# Tuning a minibinder against a single-stranded DNA-binding protein

A phenylalanine sits on one strand of this target, offering an aromatic face among asparagine, serine, glutamine and lysine neighbours. The target is a single-stranded DNA-binding protein from Eubacteriales, possibly just one domain of it, and the binder is a helical minibinder of 67 residues. Every structure and every change in binding described here was computed, and none was measured.

Target: MINRLNFEGYIEKIIFRNSQVVKFTVVNQVKGKTKKITATLFNRDDLVMLFNSVDNLLGRLVVVMGEIYEQNYKDKKTNEWINTYCVQVDKIVER

Starting binder: DELSREELIAMIADVFIEIREEEGYSEEMSDEDFDEFMEILRANGVTDPEEMRERLIEFLEEIKRRQ

That phenylalanine is the target's F16, and the binder happens to have an F16 too. In the starting model, the binder's first helix lay across target F16, K23 and F42, while its second met the loop carrying S19 and Q20. Each trial applied mutations to the working design, the best binder so far, and was compared with it.

Trial 1. A13P+D14G+F34L style changes are written here with arrows, so this one was A13->P + D14->G + F34->L. Binder A13 and F34 had rested against target F16, while D14 formed a salt bridge with target K23 and touched Q71. I'd call the combination a heavy loser for predicted binding. No reliable bound structure emerged. Proline and glycine side by side probably destabilized the first helix, though the three effects could not be separated.

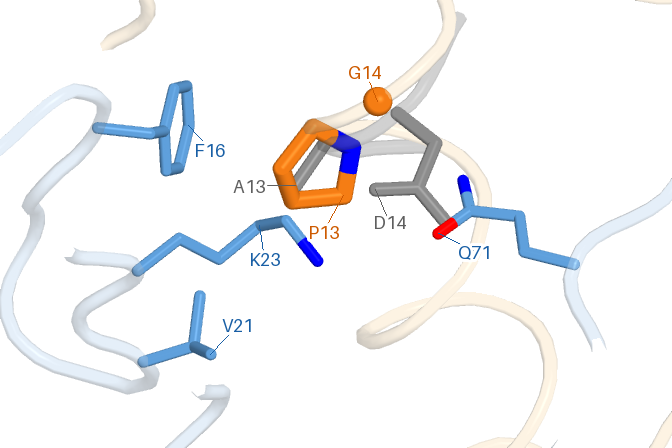
A13->P and D14->G near target F16, V21, K23 and Q71, with old side chains gray, new ones orange and target residues blue. Each close-up shows one of several predicted models, with close polar atoms joined by dashes; the text goes by what most predictions agree on, which may be fewer bonds.

Trial 2. D31->I replaced an aspartate that hydrogen-bonded to both the side chain and backbone of target S19. With it included, the binder was predicted to fall far short of the working design. Isoleucine leaned on target N18 and Q20, but its hydrocarbon side chain cannot hydrogen-bond, which likely cost the binder its hold on this polar loop.

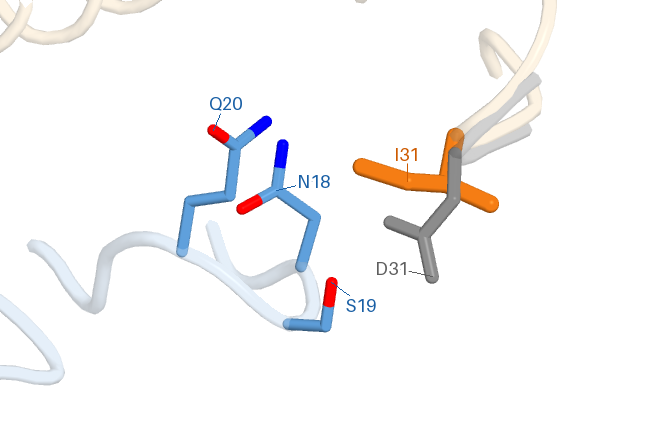
D31->I beside target N18, S19 and Q20.

Trial 3. I9->L + E22->Q + F34->S changed residues that had touched target Q20, V21 and F42 (I9), K76 (E22) and F16 (F34). Judged against the working design, modelled binding was greatly diminished, and the binder had no convincing placement. Shrinking a large aromatic to serine was a plausible cause, but not an isolated one.

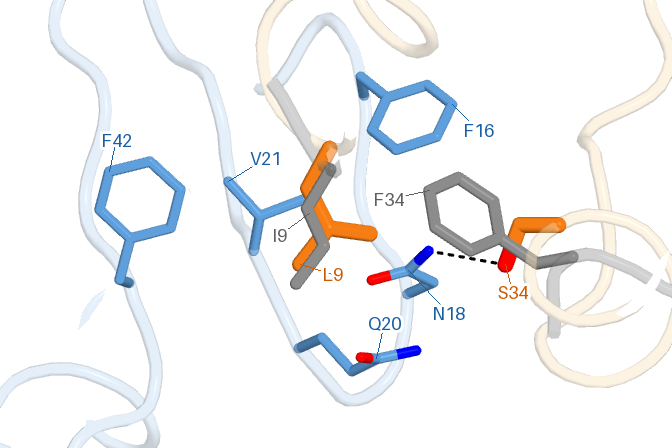
I9->L and F34->S with target F16, N18, Q20, V21 and F42.

Trial 4. A10->S added a hydroxyl to a small residue lying against target F42. The predicted change in binding was an increase. Serine kept that contact and hydrogen-bonded to target K23, which binder A13 now touched as well. It apparently supplied a partner for the lysine while needing little extra room. S10 joined the working design.

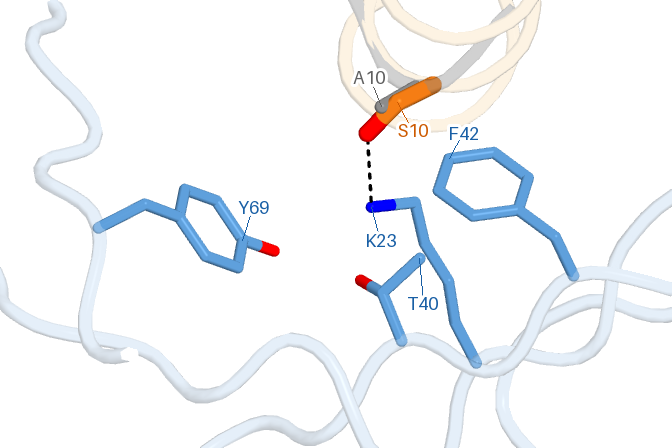
A10->S among target K23, T40, F42 and Y69.

Trial 5. F16->Y altered the binder ring that packed against the target's own F16. Set beside the working design, it came out equivalent in predicted binding. Tyrosine preserved the contact between the rings, and its hydroxyl found no target partner, so phenylalanine stayed.

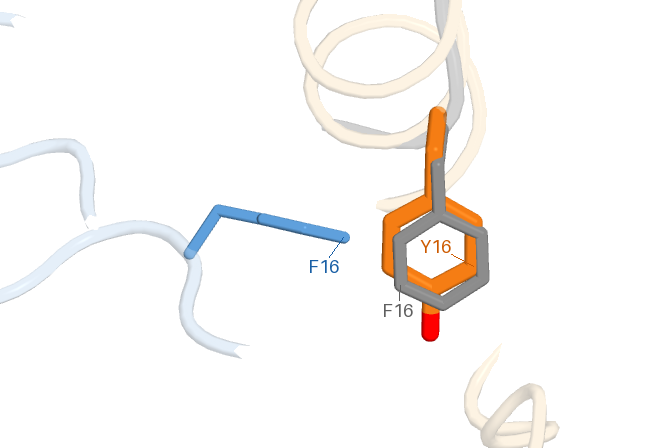
Binder F16->Y next to target F16.

Trial 6. I17->L + E18->P + D31->Y replaced residues that had contacted target I15 and F16 (I17), Y73 (E18) and S19 (D31). I'd rate this a major loss for predicted binding. The complex could not be modelled with confidence. A proline within the helix and the removal of the carboxylate at S19 were both reasonable suspects.

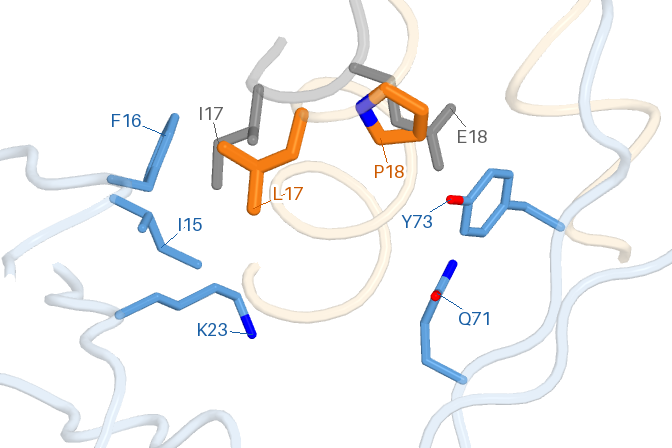
I17->L and E18->P with target I15, F16, K23, Q71 and Y73.

Trial 7. E6->Y + D31->E + P49->R came next. Binder E6 had touched target F42 and paired with R44, D31 had bonded to S19, and P49 had no steady contact. Carrying all three, the binder was expected to track the working design closely. Y6 lay against F42 and R44, E31 kept both S19 bonds, and R49 only grazed target Q71, N72 and Y73. None was retained.

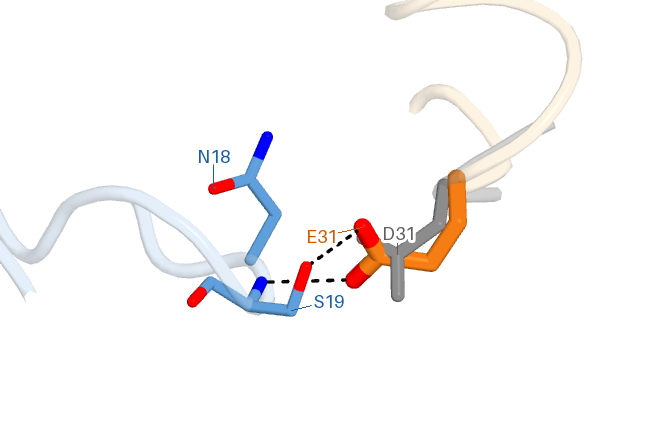
D31->E, one of this trial's mutations, beside target N18 and S19.

Trial 8. D31->E, now alone, lengthened the acid bonded to target S19. Relative to the working design, it left predicted binding essentially unchanged and was not kept. Glutamate made both hydrogen bonds and also touched target N18. Together with the isoleucine result, this suggested that the carboxylate mattered more than its exact reach.

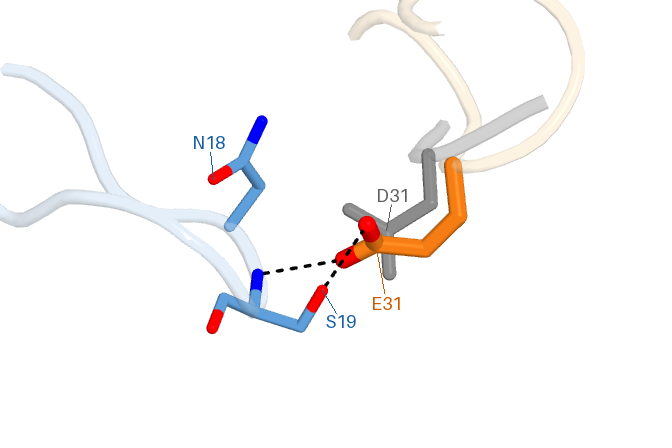
D31->E on its own, with target N18 and S19.

Trial 9. I9->F + E18->S + D35->N altered binder I9, nestled among target Q20, V21 and F42, along with E18 on Y73 and D35, hydrogen-bonded to Q20. Computed binding showed a large decrease. N35 kept its bond, but S18 lost steady contact and F9 touched only Q20. The ring may have fitted poorly where branched isoleucine had sat, although it was never tested alone.

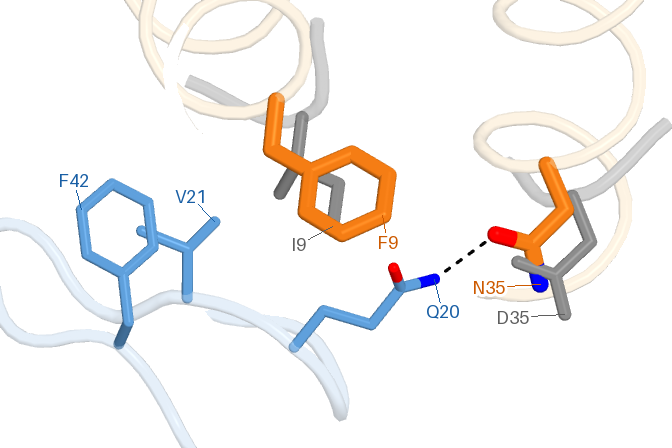
I9->F and D35->N near target Q20, V21 and F42.

Trial 10. F34->L swapped an aromatic that had packed against target F16 for a smaller aliphatic residue. The comparison with the working design came back far worse for predicted binding. Leucine merely brushed target F16, N18 and Q20, and binder I9 lost contact with F42. Being hydrophobic seemed insufficient here, with the ring's size and flat face probably needed to seat the binder.

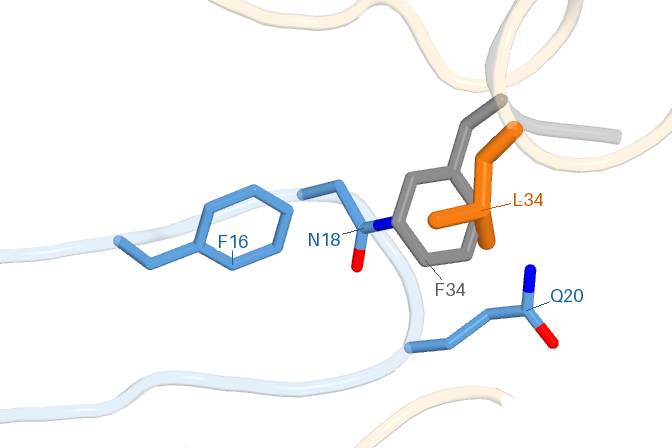
F34->L with target F16, N18 and Q20.

Trial 11. E6->V + D14->L + F34->Q replaced the acids paired with target R44 and K23, the latter also bonded to Q71, plus the ring against target F16. I'd count this as a severe setback for predicted binding. No dependable binding mode was found. Given the previous trial, losing F34 might have been enough, so little could be concluded about the acids.

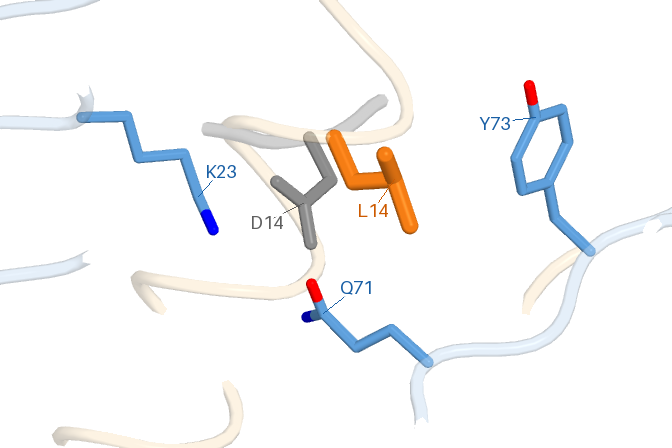
D14->L near target K23, Q71 and Y73.

Trial 12. E50->Y changed a residue in the binder's third helix that had only skimmed target K74. With tyrosine in place, the binder was predicted to keep pace with the working design. Y50 packed and hydrogen-bonded with target W81, while binder D14 lost its bond to Q71. The new contacts brought no net benefit, and E50 remained.

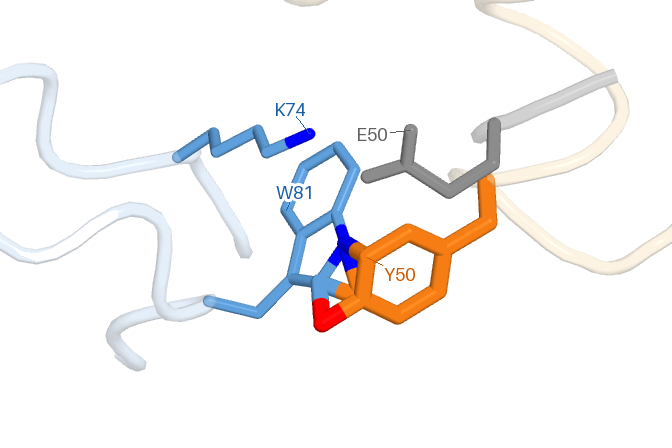
E50->Y with target K74 and W81.

Trial 13. R5->D + E6->D + F16->L affected binder residues that had met target Q20 (R5), F42 and R44 (E6), and F16 (binder F16). Against the working design, the set weakened modelled binding. D6 kept its contacts and L16 still reached target F16, but D5 lost Q20 and binder F34 slipped off target F16. Either loss could have contributed.

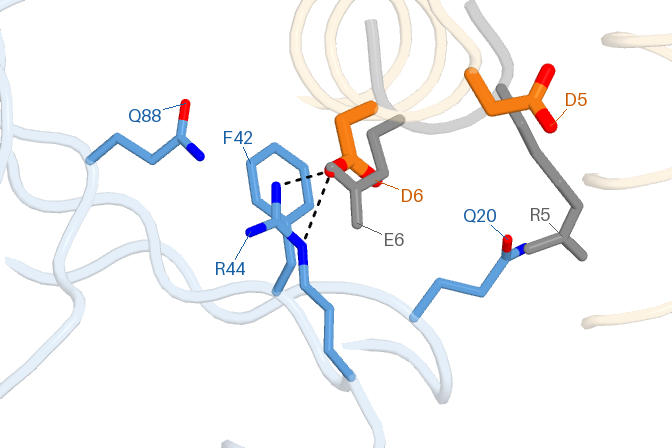
E6->D and R5->D with target Q20, F42, R44 and Q88.

Trial 14. A13->W put the largest side chain where a methyl group had touched target F16 and K23. Predicted binding dropped steeply, and no trustworthy complex was obtained. The helix probably ran too close to the target here to accommodate an indole ring.

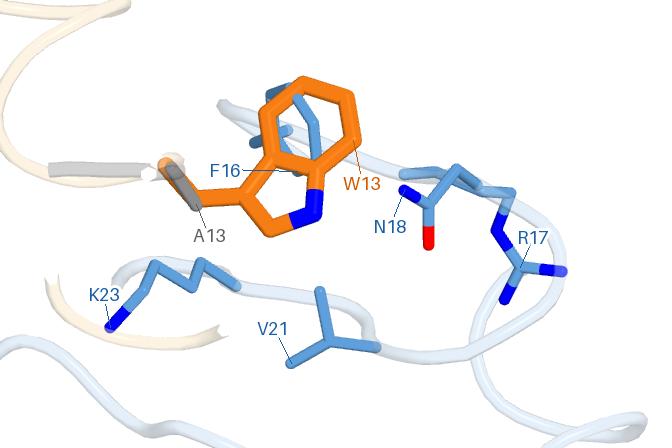
A13->W laid onto the earlier design's pose, with target F16, R17, N18, V21 and K23.

Trial 15. E6->L + E18->S + R53->E changed binder E6, on target F42 and R44, E18, on Y73, and R53, whose positive charge lay near K76. The computed comparison put it level with the working design. L6 kept F42 but lost the salt bridge, S18 touched target W81, and E53 paired with K74 and bonded to W81. Gains and losses may have cancelled, and nothing was carried forward.

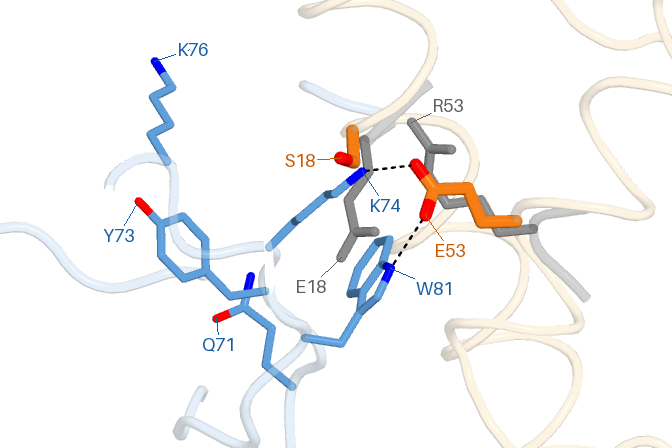
R53->E and E18->S with target Q71, Y73, K74, K76 and W81.

Trial 16. E18->Q + P49->R + I57->L changed one binder residue resting on target Y73 (E18) and two without steady target contacts. I'd call the trio a winner for predicted binding. Q18 kept Y73 and hydrogen-bonded to the backbone of target K74, R49 bonded to Q71 and packed on Y73, and L57 stayed clear of the target. Binder E22 also gained a bond to the K76 backbone. This network likely helped, but no single mutation could take credit, and R49 had appeared in trial 7's neutral set. All three entered the working design.

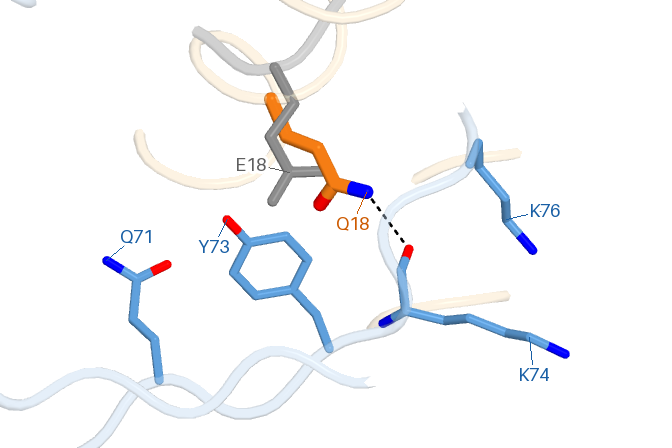
E18->Q with target Q71, Y73, K74 and K76.

Trial 17. R53->Y replaced an arginine that by now lay against target K76. With this mutation, the binder was expected to perform much like the working design. Tyrosine kept the contact, so removing a positive charge beside the lysine brought no evident advantage. R53 stayed.

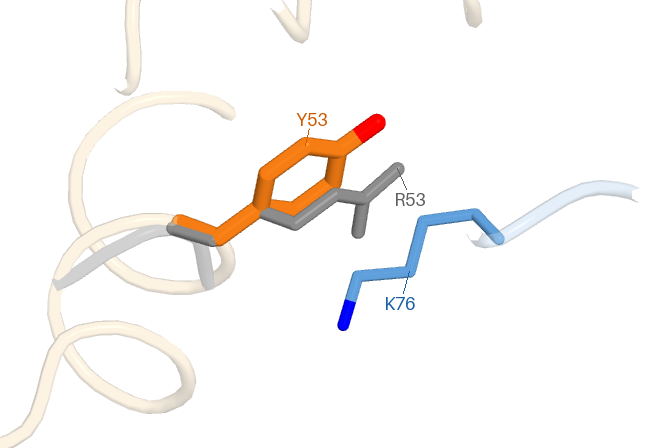
R53->Y beside target K76.

Trial 18. R5->F + R49->M + E50->Y replaced the binder's hydrogen-bond partners for target Q20 (R5) and Q71 (R49), and its salt bridge to K76 (E50). Compared with the working design, predicted binding was reduced. Y50 again engaged target W81, but F5 had no steady contact, M49 only brushed the target, and binder E22 lost its bond to the K76 backbone. The missing polar links probably outweighed the new packing.

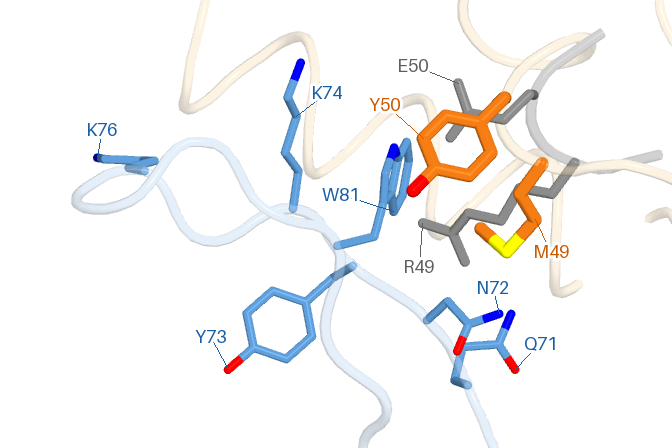
R49->M and E50->Y with target Q71, N72, Y73, K74, K76 and W81.

Trial 19. E6->Y + D14->S + E50->Q replaced the acids paired with target R44, K23 and K76, respectively. The modelled result was a decrease in binding. Y6 packed against target F42 and R44 and S14 bonded to Q71, but Q50 lost contact, and binder Q18 and E22 lost their backbone partners. Since Y6 had been tolerated in trial 7's combination, the other two mutations looked likelier causes.

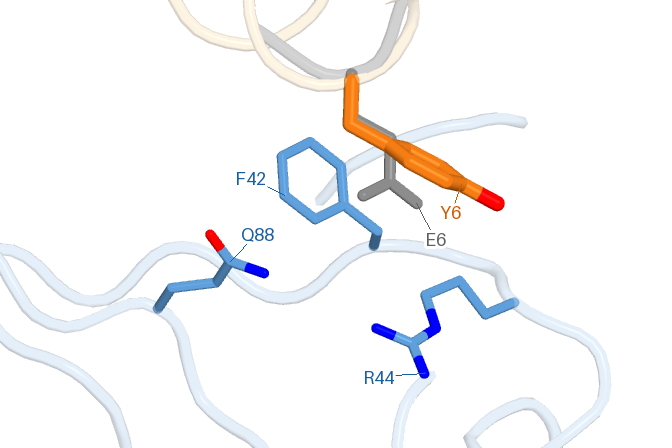
E6->Y near target F42, R44 and Q88.

The best design overall came from trial 16 and carried A10->S + E18->Q + P49->R + I57->L. Its interface was modelled with confidence, and it was predicted to bind far better than the starting binder.

Final binder: DELSREELISMIADVFIQIREEEGYSEEMSDEDFDEFMEILRANGVTDREEMRERLLEFLEEIKRRQ

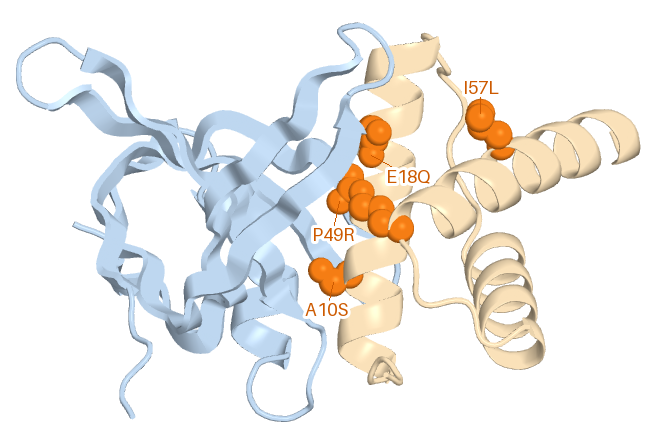
The final complex, with the target pale blue, the binder pale orange and the side chains that differ from the start as orange spheres.

The predictions favored a close hydrophobic fit around target F16, made by binder F34, a small residue at 13, phenylalanine or tyrosine at 16, and I17. Binder I9 covered target V21 and F42, although neither isoleucine was tested alone. Around this core, they favored specific polar partners: serine at binder position 10 for target K23, and aspartate or glutamate at 31 for S19. With less certainty, they supported keeping binder R5 for target Q20, D14 for K23, and Q18, R49 and E50 along the stretch from Q71 to K76. Binder positions 6 and 53 appeared more forgiving. The changes to avoid, by these predictions, were shrinking F34, crowding position 13, putting a hydrocarbon side chain at 31, and probably placing proline within the first helix.